The target was Darcynin 1 from Fulvivirga marina, or possibly one domain of it: MTYSILVLYRATNYWLALSREERGRFFETEIAPIIQKCDERLSIRLFDSEAFHAKTSDFMLVECQNLQDYYYFMEYLRDTELFSKPYIELNDVIIGVENGFQRFEEEEFNKE

The starting binder was a nanobody, numbered here sequentially along its chain: QVQLVESGGGVVQAGGSLRLSCAASGSLSDYNIAAWYRQAPGNVRRLVAAIGSLGIYINYEDSVRGRFTISRDNAENTVSLQMNSLKPEDTAIYYCNVLNLRLLGSGSGKSWGQGTQVTVSS

Modelled complex:
Amino acid sequence: MTYSILVLYRATNYWLALSREERGRFFETEIAPIIQKCDERLSIRLFDSEAFHAKTSDFMLVECQNLQDYYYFMEYLRDTELFSKPYIELNDVIIGVENGFQRFEEEEFNKE
Amino acid sequence: QVQLVESGGGVVQAGGSLRLSCAASGSLSDYNIAAWYRQAPGNVRRLVAAIGSLGIYINYEDSVRGRFTISRDNAENTVSLQMNSLKPEDTAIYYCNVLNLRLLGSGSGKSWGQGTQVTVSS
Repeated sequence: MTYSILVLYRATNYWLALSREERGRFFETEIAPIIQKCDERLSIRLFDSEAFHAKTSDFMLVECQNLQDYYYFMEYLRDTELFSKPYIELNDVIIGVENGFQRFEEEEFNKE
Repeated sequence: QVQLVESGGGVVQAGGSLRLSCAASGSLSDYNIAAWYRQAPGNVRRLVAAIGSLGIYINYEDSVRGRFTISRDNAENTVSLQMNSLKPEDTAIYYCNVLNLRLLGSGSGKSWGQGTQVTVSS
């Protein structure tokens, strides 16, 4: 079963005050190890939303087979300046299952 | 999105060395991680080594640590893997990979090469 997770967030003034070089150093020091650790278990896509949503500057779409992998990913991120400074603030987290109701019907009613 | 071409694979005796090279069709400056993966027959593709664009992040699979060295040359738009003290267990198809991932200010993209065969005979 594939879970699709939308994580909606916005940049803080702490992030906006960083130079491009400081942002790159932060990424390689704090974020890249986490992404690499999780890469085999998670699929991540990133989207700009600043032009379309008043409070959300970006969102990510995370896909996984096991919600524990998502939970560990987020716990790793919470342990960085992404959350402790913070560089982002979460606006919402939405978890869904693609075709979940259709799958339920097939199992309960022996549909083809 | 850049195109990647691997080279430098071949057949080598155990204990020998090979240098793999990955040439990009364009600038790698936007790709903040470059990596080499390998896939042995019947197995999934596994990370071998990864390097960040600033050279701060460098990671190796435990079995290659101390024997393999990843490097990137941003001026030449190449990623290289120096492989020393090769073992039969290193036999695999080696793939180059680059990743642009920006959590804020958006940028996501991944590119894979077609692979180069490395065969280590005993």

The site spanned target helices and strands. The binder's CDR2 lay along the helical surface around E28, while CDR3 reached hydrophobic target residues including W15, I35, L46 and L82. All structures and outcomes were computed, and none was measured experimentally. Every swap below refers to the binder, and each trial was compared with the current lead, the best design up to that point.

## Trial 1

N59Y with L103I probably improved predicted binding, and both were kept. In CDR2, tyrosine rested against target Q36, which the shorter asparagine had only grazed. In CDR3, isoleucine retained the backbone hydrogen bond to target Y9 and the contact with L82, exchanging I31 and L46 for M60. Either swap could have supplied the gain.

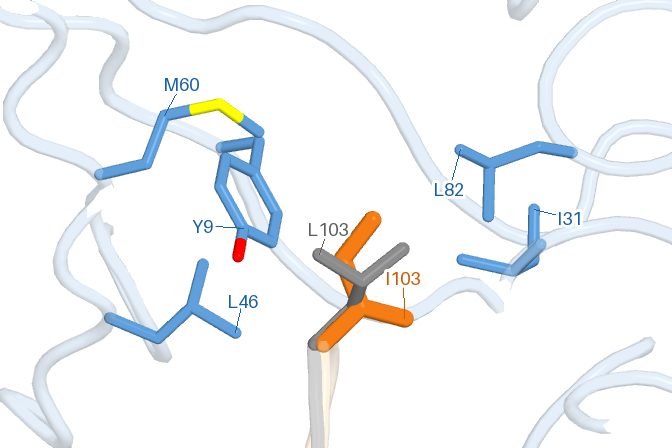
L103I near target Y9, I31, L46, M60 and L82, with the old side chain gray, the new one orange and target residues blue. Only one of the repeated predictions is pictured each time, with dashes for its possible hydrogen bonds; a bond that most other predictions lack is treated as absent in the text.

## Trial 2

Predicted binding after L101R and G105V was sharply reduced. The binder could no longer be placed reliably. In CDR3, leucine had covered target F27 and L46, an unpromising surface for a charge, and valine may have crowded the glycine's backbone hydrogen bond to target D58.

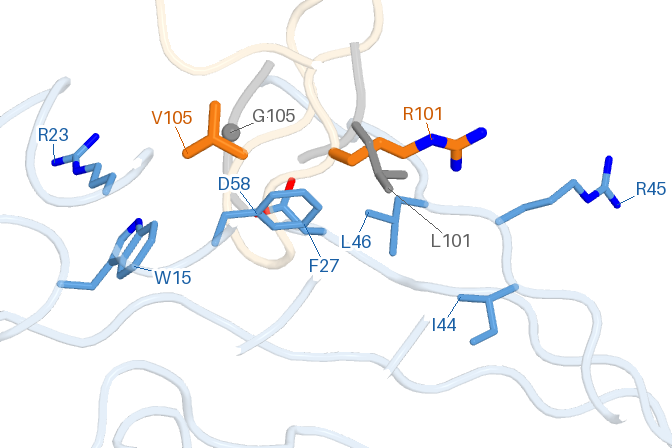
G105V and L101R beside target F27, L46 and D58.

## Trial 3

N32V with I103K likely made a much looser binder in the prediction. Valine in CDR1 settled against target F27, but lysine held none of isoleucine's contacts with target Y9, M60 and L82, and the pose shifted. A charge plausibly did not suit this hydrophobic patch.

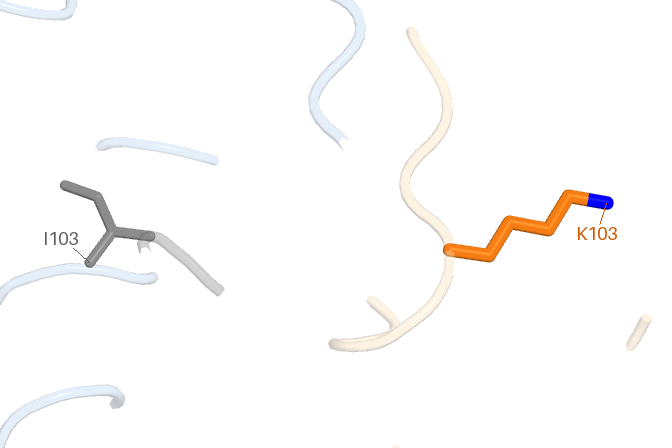
I103K, with the old binder superimposed on the new pose.

## Trial 4

Y57L with S108F probably impaired modelled binding severely, leaving no dependable pose. The CDR2 tyrosine had lain across target E28, A32 and P33, and the CDR3 serine had hydrogen-bonded to the backbone of target L46. Losing either the flat ring or the serine hydroxyl could have been responsible.

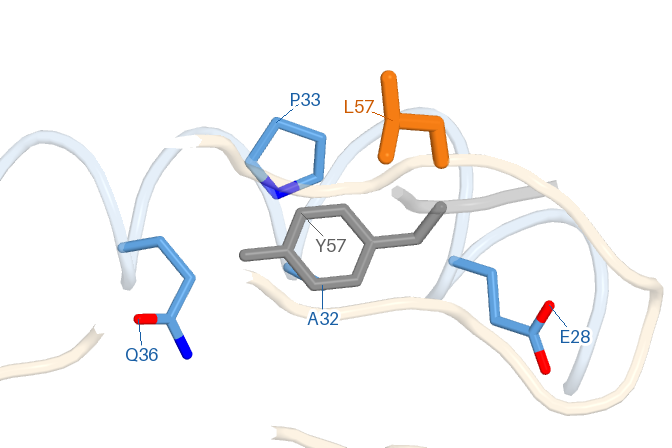
Y57L beside target E28, A32, P33 and Q36.

## Trial 5

Computed binding after L104V and S106D, both in CDR3, was about unchanged, so the current lead stood. Leucine had reached target Y9, A11, W15, D58 and I88, whereas the smaller valine kept only W15. Aspartate, like serine before it, merely brushed target D48.

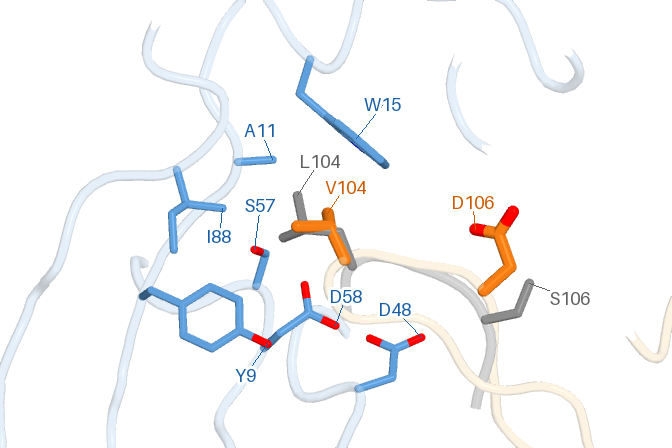
L104V and S106D near target A11, W15, D48 and D58.

## Trial 6

L104V with S106G likely made a tighter binder in the prediction, and both were carried forward. Valine now met target A11 and W15, while glycine lay lightly along L46, F47, D48 and D58. Only position 106 differed from the previous trial, so glycine was preferred to aspartate, perhaps because it let the loop settle without a negative charge near the target's aspartates.

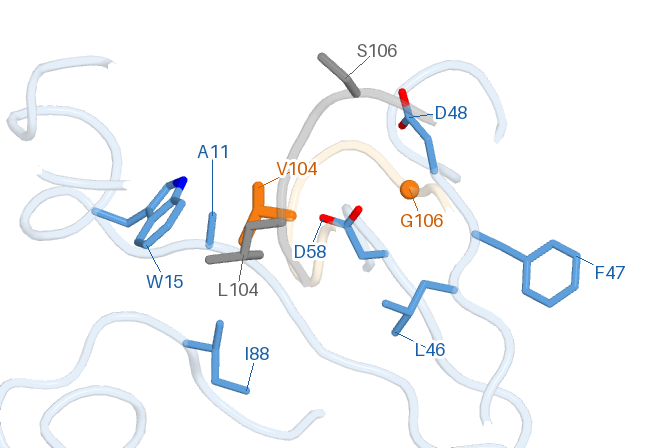
L104V and S106G near target A11, W15, F47, D48 and D58.

## Trial 7

I56E with G105N probably impaired predicted binding greatly, and no reliable pose emerged. The CDR2 isoleucine had leaned on target R25 and E28, and glutamate might have been repelled by the latter. Asparagine meanwhile added a side chain where glycine had bonded to target D58.

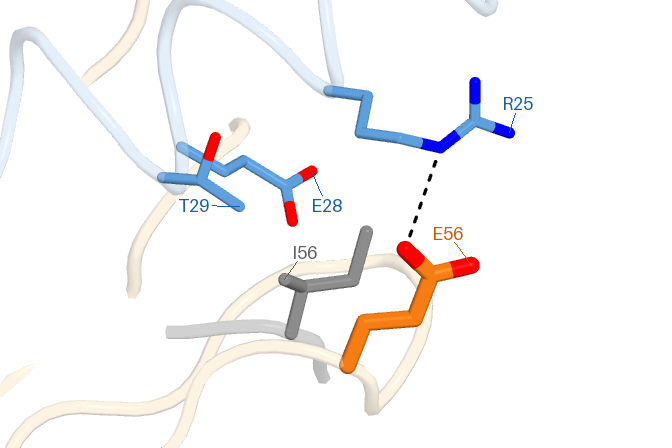
I56E beside target R25, E28 and T29.

## Trial 8

Modelled binding after Y57F and L101F was improved, and both entered the current lead. F57 preserved tyrosine's contacts with target E28, A32 and P33 and added Q36. F101 covered target F27, I35 and L46, as leucine had, and extended to I44, suggesting that the larger ring filled this hydrophobic surface better.

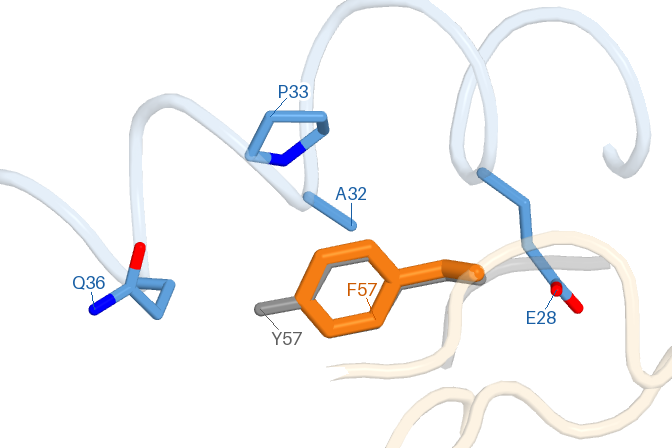
Y57F beside target E28, A32, P33 and Q36.

## Trial 9

F101L with R102K likely made a looser binder in the prediction. Returning to leucine gave up target I44, while position 102 hardly engaged target L46 with either basic residue. This supported a role for the F101 ring without isolating it.

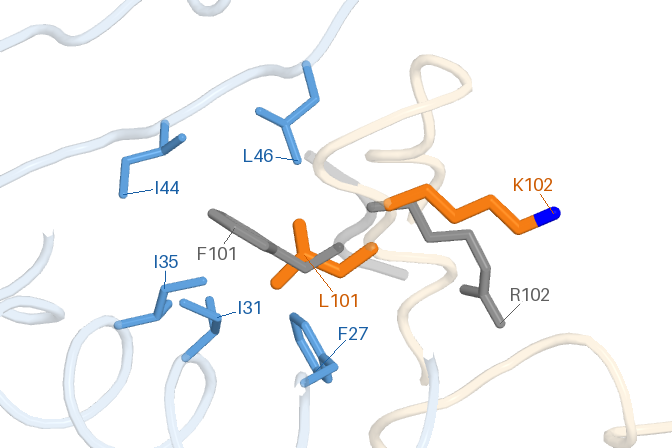
F101L and R102K near target F27, I35, I44 and L46.

## Trial 10

G55Y with I103R probably impaired computed binding severely. The CDR2 tyrosine stayed as marginal to target E28 as glycine had been. Arginine formed a salt bridge with target E50 but abandoned Y9, I31 and L82, and binder G105 lost its bond to target D58. The ion pair apparently could not replace hydrophobic anchoring.

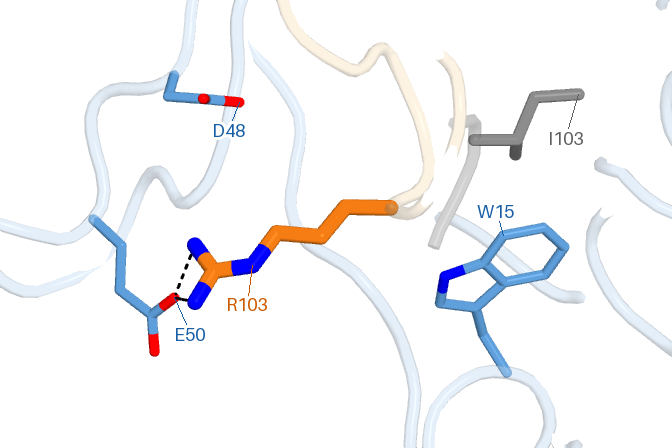
I103R near target W15, D48 and E50, with the old binder superimposed on the new pose.

## Trial 11

Predicted binding after S53K and F57Y was essentially unchanged, and neither was kept. Both CDR2 positions still hydrogen-bonded to target E28 through their backbones, an interaction that needs no particular side chain. Tyrosine covered the same target residues as phenylalanine, so either ring seemed acceptable.

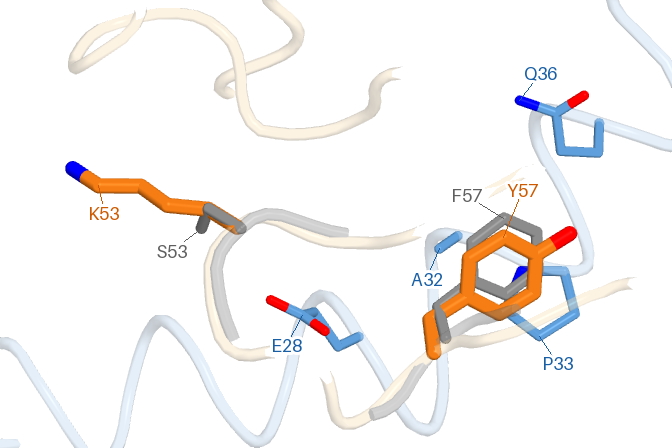
F57Y and S53K near target E28, A32, P33 and Q36.

## Trial 12

I33L with R102L likely made a looser binder in the prediction. In CDR1, leucine kept target F27 but lost A32, possibly because it branches farther from the backbone. Position 102 remained peripheral, so its contacts did not explain the decline.

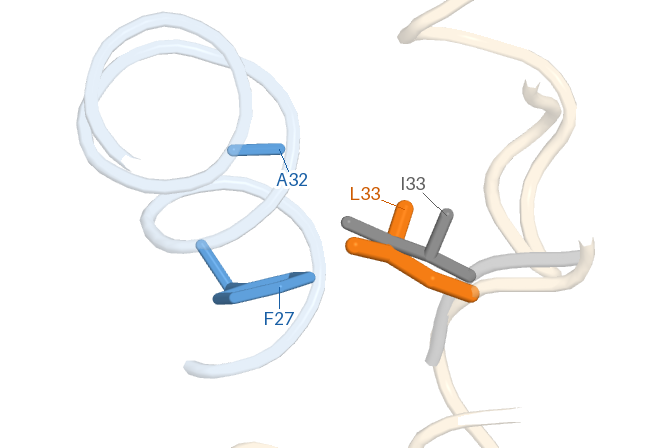
I33L beside target F27 and A32.

## Trial 13

Y59L with V104T probably impaired modelled binding. Leucine still reached target Q36. Threonine gained a hydrogen bond to target W15 and contact with D58 but lost A11, and neighboring I103 slipped off target Y9 and I31. A hydroxyl may have redirected the loop tip.

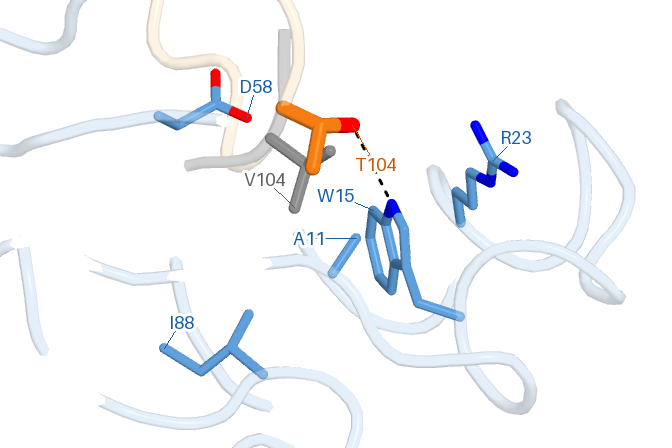
V104T near target A11, W15 and D58.

## Trial 14

Computed binding after F101Y and I103T was greatly reduced. The pose shifted: tyrosine met target G24 and F27, leaving I35, I44 and L46, while threonine left Y9, I31 and L82 for D48. Both swaps introduced hydroxyls against hydrophobic surfaces, a plausible cause.

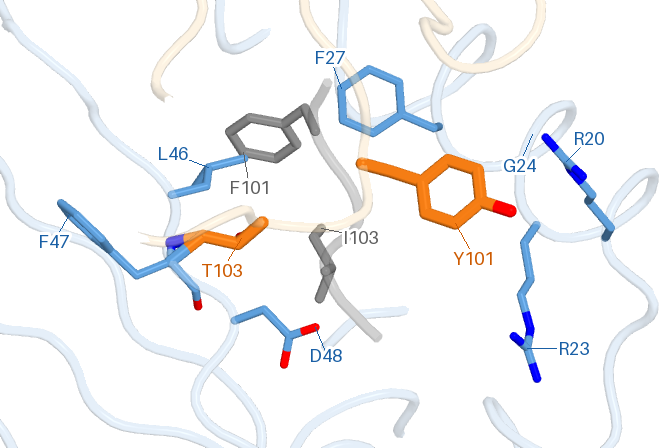
F101Y and I103T near target G24, F27 and D48, with the old binder superimposed on the new pose.

## Trial 15

Y59R with G107L likely made a far looser binder in the prediction. Arginine gave up target Q36 and only skimmed P33. In CDR3, glycine had just reached target L46, and leucine found no stable partner, so the added bulk may have hindered the loop.

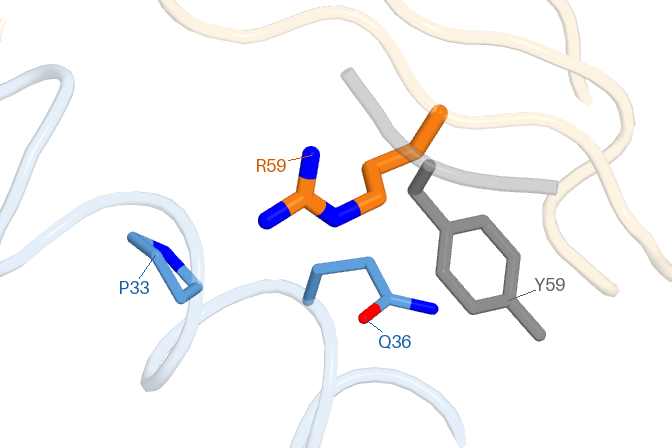
Y59R beside target P33 and Q36.

## Trial 16

G52L with G107D probably impaired predicted binding severely. Both glycines had made little contact, whereas leucine in CDR2 pressed against target F27 and E28, and aspartate hydrogen-bonded to the backbone of target L46. However, binder N32 and I33 both lost target F27, suggesting that the new contacts displaced more useful ones.

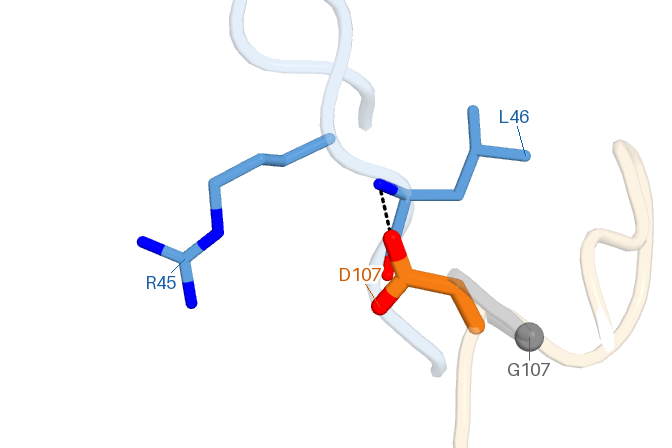
G107D beside target R45 and L46.

## Trial 17

Modelled binding after L54K and S108Y was reduced. The CDR2 lysine kept leucine's contacts with target G24, R25 and E28 and added a salt bridge to E21. Tyrosine stayed against target R45 and L46 but hydrogen-bonded to the backbone of I44 in place of L46. These contacts did not clearly explain the loss.

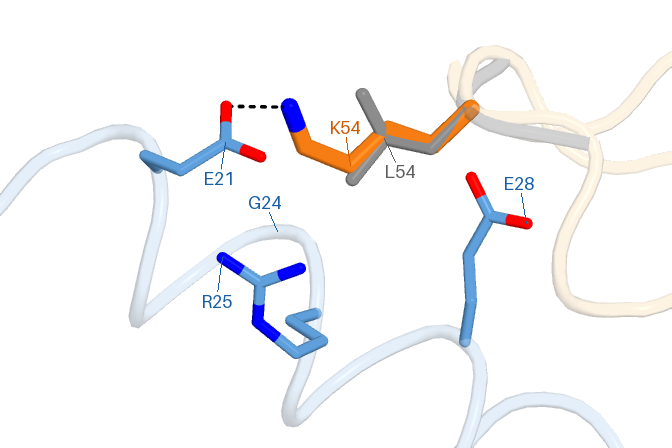
L54K beside target E21, G24, R25 and E28.

## Trial 18

L99I with G105M, both in CDR3, likely made a much looser binder in the prediction. Neither new residue held a steady contact, forfeiting a faint touch on target I35 and the backbone bond to D58. As with valine and asparagine, position 105 may have lacked room for a side chain.

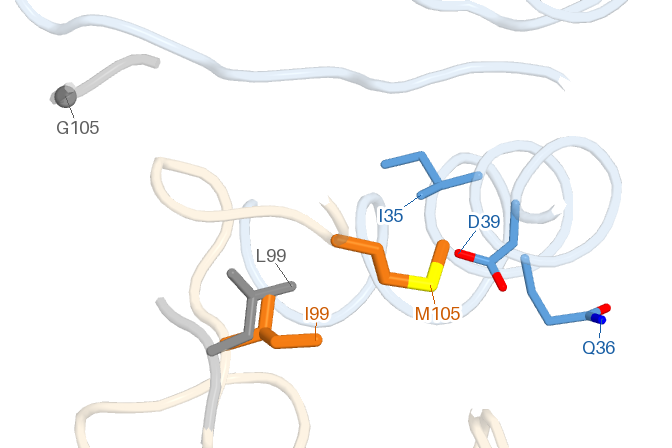
G105M and L99I near target I35, Q36 and D39, with the old binder superimposed on the new pose.

## Trial 19

F101G with V104H probably impaired computed binding greatly. Glycine vacated target I35, I44 and L46 and scarcely reached F27. Histidine kept target A11 and hydrogen-bonded to E50 and D58, but left W15. Again, polar bonds seemed poor compensation for lost hydrophobic contact.

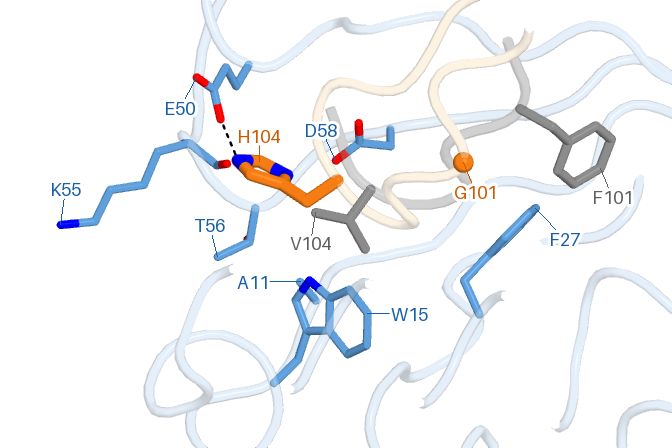
V104H and F101G near target A11, W15, F27, E50 and D58.

## The resulting design

The best design overall came from trial 8 and carried Y57F, N59Y, L101F, L103I, L104V and S106G. It had a confidently modelled interface and was predicted to bind far better than the start.

Its sequence was: QVQLVESGGGVVQAGGSLRLSCAASGSLSDYNIAAWYRQAPGNVRRLVAAIGSLGIFIYYEDSVRGRFTISRDNAENTVSLQMNSLKPEDTAIYYCNVLNFRIVGGGSGKSWGQGTQVTVSS

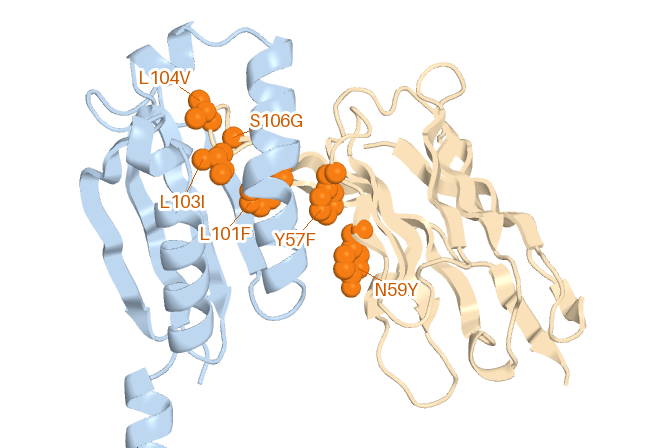
The final complex, with the target pale blue, the binder pale orange and side chains differing from the start as orange spheres.

Because swaps came in pairs, most single-position preferences remained inferences. The predictions favored a hydrophobic CDR3: phenylalanine at 101 over target F27, I35, I44 and L46, isoleucine at 103 against Y9, I31 and L82, and a compact nonpolar residue at 104 beside A11 and W15. Glycines at 105 to 107 and serine at 108 appeared to fit the loop against target D58 and L46.

Along the helix, the predictions favored CDR2 backbone bonds to target E28, aliphatic residues at 54 and 56, an aromatic ring at 57, and tyrosine at 59 against Q36, with binder I33 spanning target F27 and A32. They argued against charged or polar side chains at 101, 103 and 104, and against enlarging the glycines at 52, 55, 105 and 107, even where doing so offered a new hydrogen bond or salt bridge.